# A nanobody against a charged helical face of a NUDIX protein

## The site and the starting interface

A surface crowded with charged side chains is hard to bind, because each charge that a binder covers loses water and needs compensation. This site, on a NUDIX domain-containing protein from Candidatus Jorgensenbacteria, set a helical phenylalanine among acidic and basic residues.

Target sequence: MKQFTAVRSVIFHRDKILIIRESMRYAGGTQKGKYDFPGGKIEPGEQYDDAVKREVFEETGLRVKVGKPFHVGEWRPEINGERIQIIGIFFECSLSGDSEVKLSSAHDAYKWIEPEEYKQHNITEETERAFKAYLLK

Starting nanobody (VHH): QVQLQESGGGLVQPGGSLRLSCAASGSSISRKAMGWYRQAPGKQREPVAISYSSGSTSYAEPVKGRFTISRDNAQNKVYLQMNSLKPEDTAVYYCWLYDYSTLTDSWGQGTQVTVSS

Modelled complex:
Amino acid sequence: MKQFTAVRSVIFHRDKILIIRESMRYAGGTQKGKYDFPGGKIEPGEQYDDAVKREVFEETGLRVKVGKPFHVGEWRPEINGERIQIIGIFFECSLSGDSEVKLSSAHDAYKWIEPEEYKQHNITEETERAFKAYLLK
Amino acid sequence: QVQLQESGGGLVQPGGSLRLSCAASGSSISRKAMGWYRQAPGKQREPVAISYSSGSTSYAEPVKGRFTISRDNAQNKVYLQMNSLKPEDTAVYYCWLYDYSTLTDSWGQGTQVTVSS
Repeated sequence: MKQFTAVRSVIFHRDKILIIRESMRYAGGTQKGKYDFPGGKIEPGEQYDDAVKREVFEETGLRVKVGKPFHVGEWRPEINGERIQIIGIFFECSLSGDSEVKLSSAHDAYKWIEPEEYKQHNITEETERAFKAYLLK
Repeated sequence: QVQLQESGGGLVQPGGSLRLSCAASGSSISRKAMGWYRQAPGKQREPVAISYSSGSTSYAEPVKGRFTISRDNAQNKVYLQMNSLKPEDTAVYYCWLYDYSTLTDSWGQGTQVTVSS
């Protein structure tokens, strides 16, 4: 089984956290129509904090400073008939500039939500676990 | 320090095509965002096309389907193929590099594109 490390970004701005929704039309998506934190796999040889900044910029147009890790998650998606293992590291992040979100084609919606209201949104299981961890820290 | 040099601008009739090139020196582009911005007289500089280090691309709405960005990491270059040009595409086109790790932008000196009869 192939293994990957992913980074996820909990971007805090004005008492709200950003979540983005995977497009229903994205062929490579595994969580279509659900909200998640911005993020993705670390590339070979890439510093983990650079991966956070790259994925956030690509998916949302935002520029962020990377804070402390606060949660480690694991999930086993099936991609092209092959199950893979992903270890996800979740980071607190803050804006280093403009708050205007400009989504990539892989995503079709975004929300700035009150962290305590996370259950009111159609989020992935790992996103739910990460919100719980964020609120307990 | 990164230096960016554009080429391929010029005068073209409506409906014509141009290909812009940007050569980077002083740093590899392989882990950078690269792209093109443009500035028409009296307007703010605006993004046109972006090539992300992941291989993904994005385009401004007015140019979708007409412009294509590509990159060559081995030659440290990025290109903009501009087809079906319109008078409203007239602008100075700037090569742009964004360094994710430092959160800093680098700019070329620009190349003029003029679309006129």

All structures and binding outcomes described here were computed, not measured. Residues are numbered sequentially along each chain, not by an antibody scheme, and all edits were made to the binder.

In the starting model, binder Y52, W96, Y98 and Y100 gathered around target F57. Binder S54 and S56 hydrogen-bonded to target E58, the backbone of binder S101 bonded to target K53, and binder D105 formed a salt bridge with target R63.

## The periphery of CDR1 and CDR2

The first design, S28D/M34A/S58A, was predicted to bind better than the starting sequence. None of these positions, 28 and 34 in CDR1 and 58 in CDR2, touched the target steadily before or after, so contacts did not explain the gain. All three edits were carried into the working design.

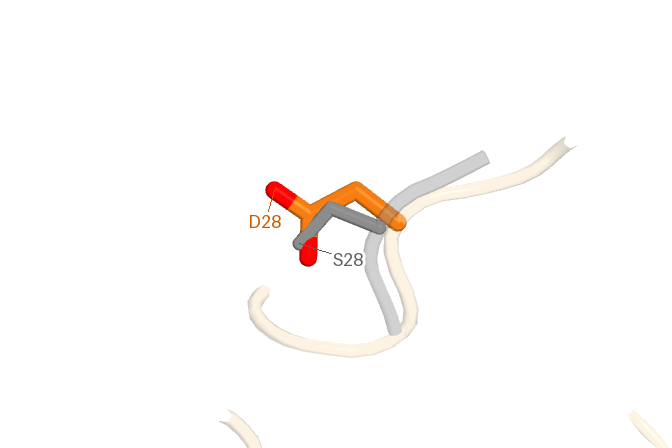
S28D, with no target residue near enough to draw; close-ups show old side chains in gray, new ones in orange and target residues in blue. Only one of the repeated predictions is pictured each time, with dashes for its possible hydrogen bonds; the discussion ignores those that don't recur across predictions.

## CDR3 and its neighboring loops

Y98F/L103F made the binder, by prediction, far less potent than the working design. Binder Y98 had rested against target F57 and R63, while L103 had grazed target K53, R63, V64 and S96. The variant could not be placed reliably, leaving open whether the lost hydroxyl or the added bulk was responsible.

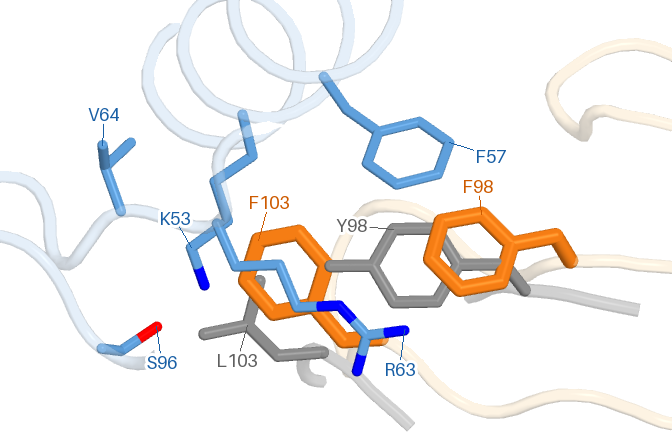
L103F and Y98F beside target K53, F57, R63, V64 and S96.

The binder was next changed by R31Y/Y98F, and a large predicted impairment followed. Binder F98 kept the tyrosine's contacts with target F57 and R63, but Y31 in CDR1 lost the arginine's light touch on target P44, G45 and E46. Either the hydroxyl at 98 or a positive charge near that acidic loop may have mattered.

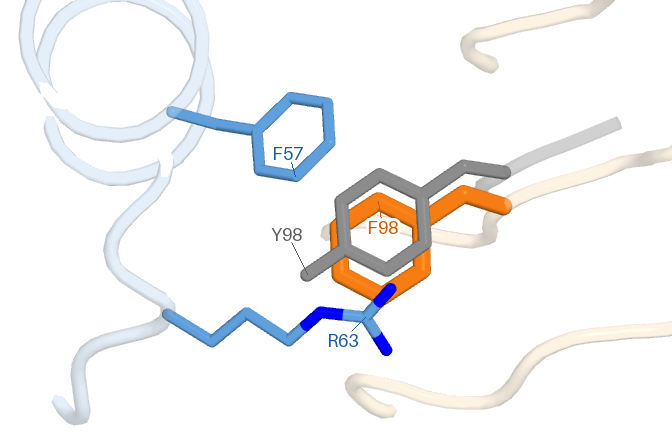
Y98F with target F57 and R63.

In modelled binding, the S101T/L103I design was severely impaired. Binder T101 kept the backbone hydrogen bond to target K53 and added a bond to target D50, while I103 settled against target R63. These contacts did not account for the loss, although two β-branched residues might have strained CDR3.

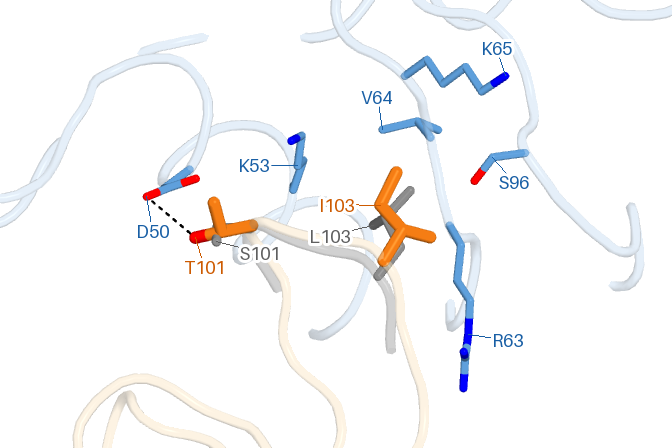
L103I and S101T among target D50, K53, R63, V64, K65 and S96.

S101K/L103N/D105G was expected to leave the binder much weaker than the working design. No dependable pose emerged. Glycine removed the carboxylate that had paired with target R63, lysine put a positive charge at a position bonded to target K53, and asparagine replaced a peripheral hydrophobic side chain. Any of these could have contributed.

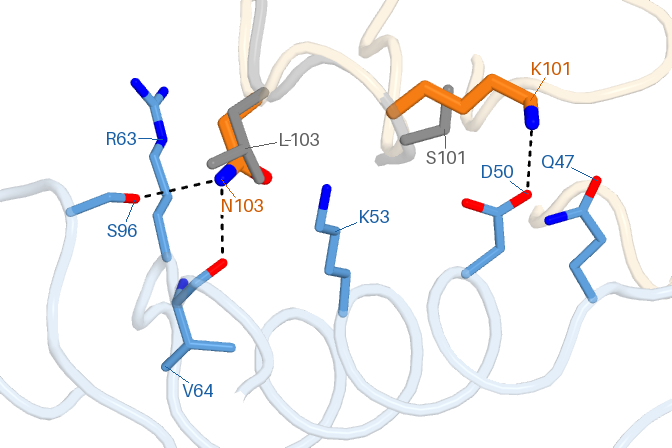
L103N and S101K with target Q47, D50, K53, R63, V64 and S96.

S54W/Y100D/D105W came next, and computed binding fell steeply. The replaced residues had supplied, respectively, a hydrogen bond to target E58, packing against target R54 and F57, and the salt bridge to target R63. Disturbing all three plausibly explained why the variant found no convincing placement.

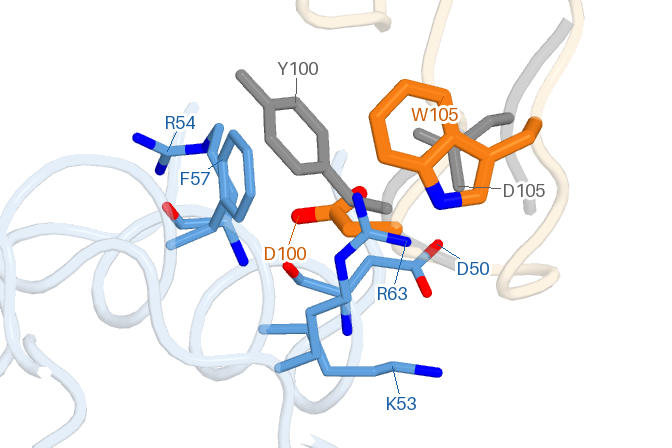
Y100D and D105W, laid onto the earlier design's pose, with target D50, K53, R54, F57 and R63.

Predicted binding of the Y52G/Y100N design was also greatly impaired. Binder Y52 had lain against target F57 and E58, and Y100 against target R54 and F57. The new pose was uncertain, but neither glycine nor asparagine offers a broad ring, so lost coverage of the phenylalanine was a likely cause.

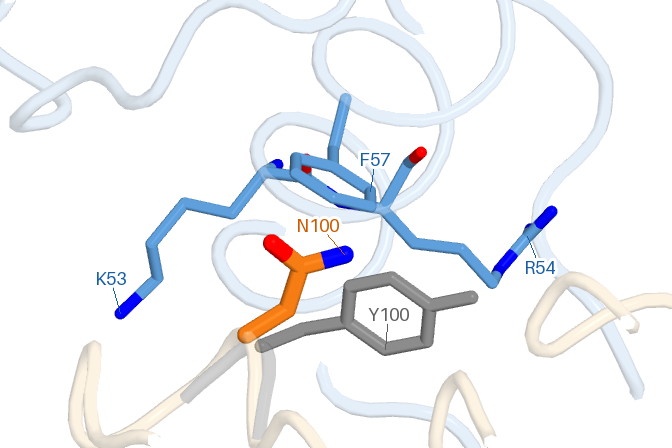
Y100N, superimposed on the earlier design's pose, with target K53, R54 and F57.

R31Y/Y98V rendered the modelled binder far less potent than the working design. Binder Y31 now met target E43 and hydrogen-bonded to the backbone of target P44, whereas V98 kept target F57 but no longer reached R63. CDR2 contacts shifted too: binder Y52 lost target F57, and binder S53 took over from S54 and S56 in bonding to target E58. The new CDR1 contacts apparently could not offset losses elsewhere.

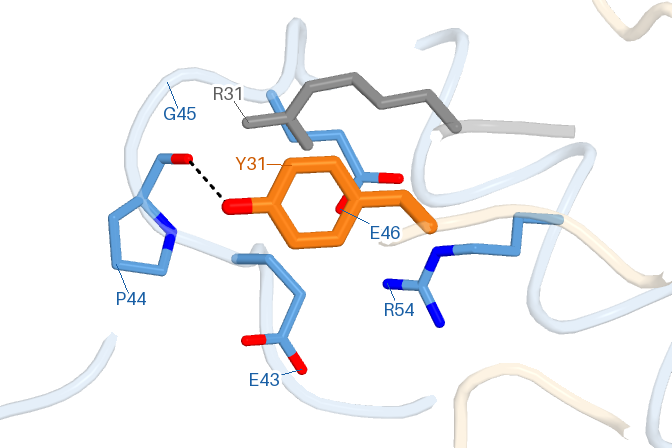
R31Y beside target E43, P44, G45, E46 and R54.

## CDR2 and the target's glutamates

The working design, still carrying only S28D/M34A/S58A, received S54K/S56R/L103F, and a sharp predicted decline followed. Both serines had hydrogen-bonded to target E58. Basic replacements might have paired with that glutamate, yet no reliable complex was obtained. Their length may have been awkward, or the cause may have been L103F, shared with an earlier poor design.

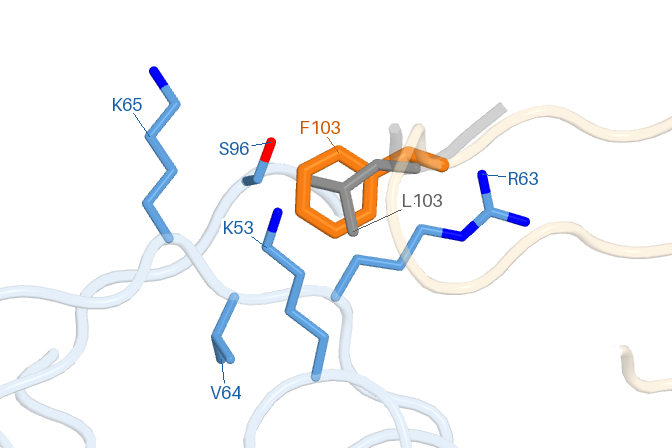
L103F with target K53, R63, V64, K65 and S96.

In predicted binding, the S54Y/S56D design was improved. Both serine hydrogen bonds to target E58 disappeared, but binder Y54 spread across target E43, E46 and R54, whose long side chains offer surface to an aromatic ring. Binder D56 sat near target E58, a like-charge pairing that would ordinarily be unfavorable. The new packing may have outweighed that cost, although neither edit was tested alone. Both joined the working design.

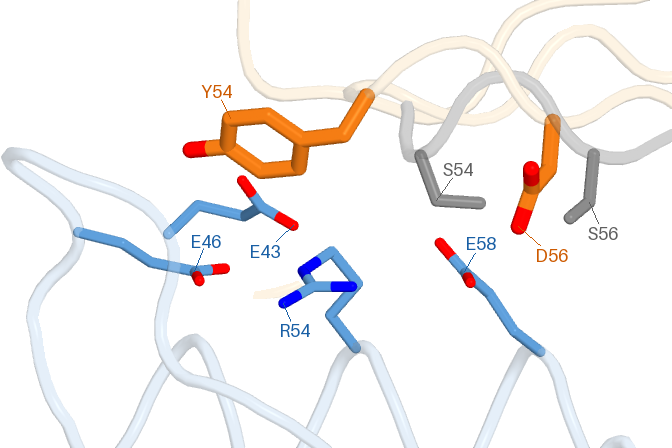
S54Y and S56D with target E43, E46, R54 and E58.

## CDR2 and CDR3 across the helical face

S53K/Y100K/S101Y was predicted to make the binder much less potent than this new working design. Previously, binder S53 had brushed target R54 and E58, Y100 had covered target K53, R54 and F57, and S101 had bonded to target K53. The variant moved to another patch. Binder K53 paired with target E117 and touched Q120, binder K100 formed salt bridges with target E114 and E117 and leaned on E116, and binder Y101 had no steady partner. The new ion pairs seemed a poor substitute for the original interface.

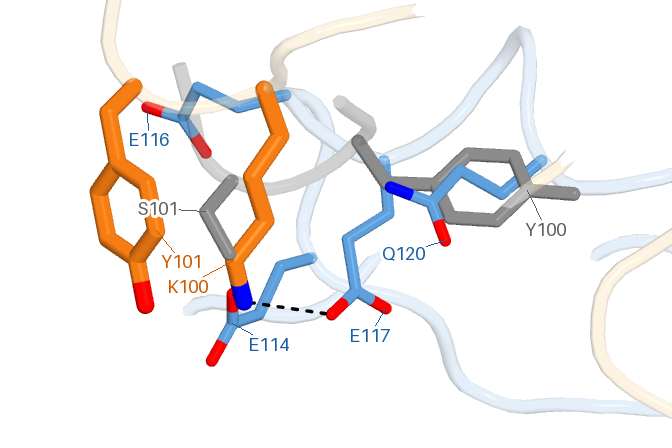
Y100K and S101Y, with the old binder laid onto the new pose, near target E114, E116, E117 and Q120.

The binder was then altered by Y54F/Y98G, with a large loss of computed binding. Phenylalanine preserved the ring that had met target E43, E46 and R54, whereas glycine deleted the side chain that had met target F57 and R63. The deletion was chemically the harsher edit, but with no trustworthy pose, a role for the hydroxyl of binder Y54 remained possible.

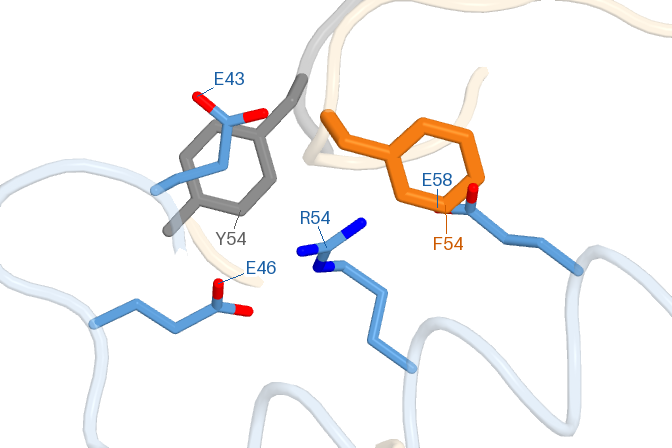
Y54F, overlaid on the earlier design's pose, with target E43, E46, R54 and E58.

Expected binding of the Y98D/D105N design was heavily impaired. Aspartate removed the ring lying against target F57 and R63, and asparagine neutralized that arginine's salt-bridge partner. The variant had no well-defined placement, suggesting that an acid at binder position 98 could not replace the ring and charge together.

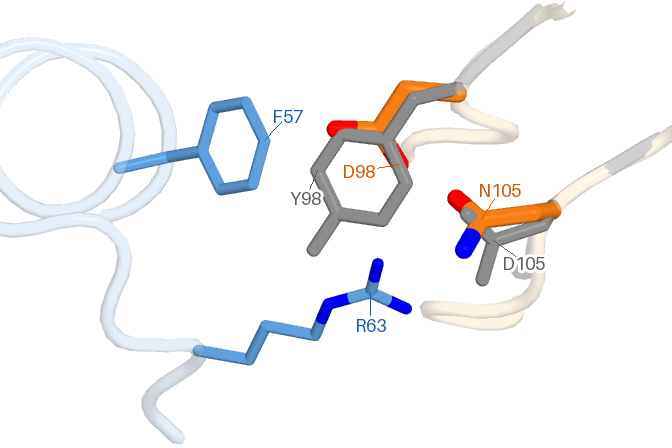
Y98D and D105N, laid onto the earlier design's pose, with target F57 and R63.

S101H/D105Q left the binder far weaker than the working design in the predictions. Glutamine can hydrogen-bond but lacks the charge that had paired with target R63, and histidine may have crowded the backbone bond to target K53. The pose was too uncertain to distinguish these explanations.

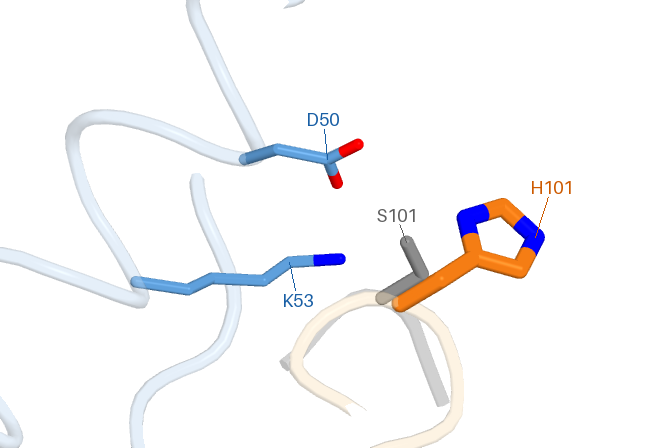
S101H, superimposed on the earlier design's pose, with target D50 and K53.

Y54S/S101R was introduced, and predicted binding dropped substantially. Binder S54 regained its hydrogen bond to target E58 but gave up the tyrosine's packing. Binder R101 kept the backbone bond to target K53, although binder Y100 and L103 both lost contact with that lysine. The missing ring, a positive charge near the lysine, or both may have been responsible.

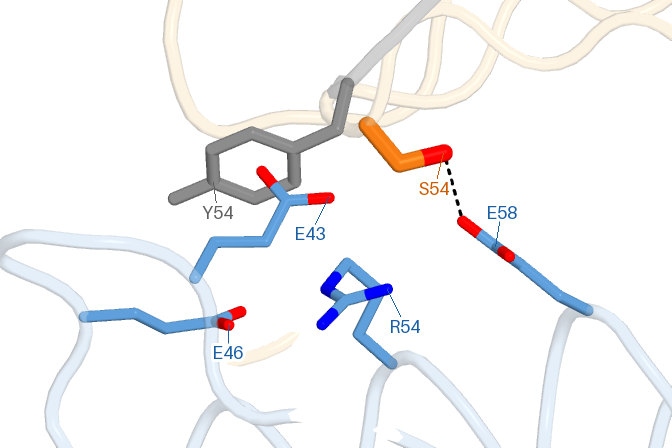
Y54S with target E43, E46, R54 and E58.

## The interface as a whole

The best design overall carried S28D/M34A/S54Y/S56D/S58A. It was predicted to bind better than the starting nanobody, and its interface was modelled with moderate confidence.

Final sequence: QVQLQESGGGLVQPGGSLRLSCAASGSDISRKAAGWYRQAPGKQREPVAISYSYGDTAYAEPVKGRFTISRDNAQNKVYLQMNSLKPEDTAVYYCWLYDYSTLTDSWGQGTQVTVSS

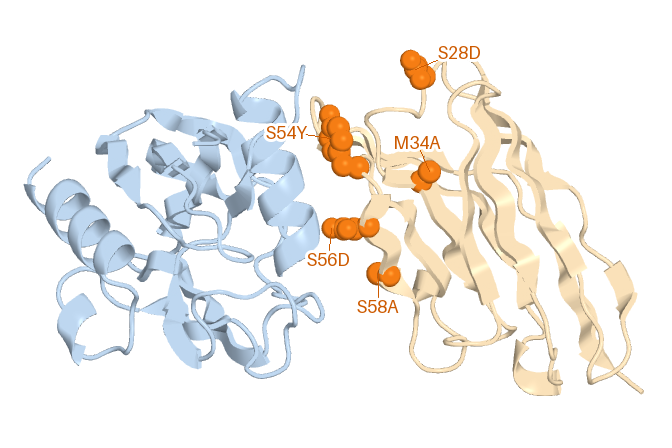
The final complex, with the target in pale blue, the binder in pale orange and side chains that differ from the start as orange spheres.

Because every design combined edits, preferences at single positions remained inferences. The predictions favored an aromatic cluster of binder Y52, W96, Y98 and Y100 around target F57, although W96 was never varied. They also favored an acid at binder 105 facing target R63, a small serine at 101 and a leucine at 103 beside target K53, and an arginine at 31 near the backbone of target G45. In CDR2, tyrosine at 54 across target E43, E46 and R54, accompanied by binder D56, was preferred to the two serines.

The predictions disfavored designs that stripped rings from the cluster, exchanged binder Y98 even for phenylalanine, removed the charge at 105, enlarged residue 101 or replaced L103. Designs that added lysine or arginine to CDR2 or CDR3 also fared poorly, despite the target's many glutamates. On this charged face, the models favored broad aromatic packing supported by a well-placed salt bridge.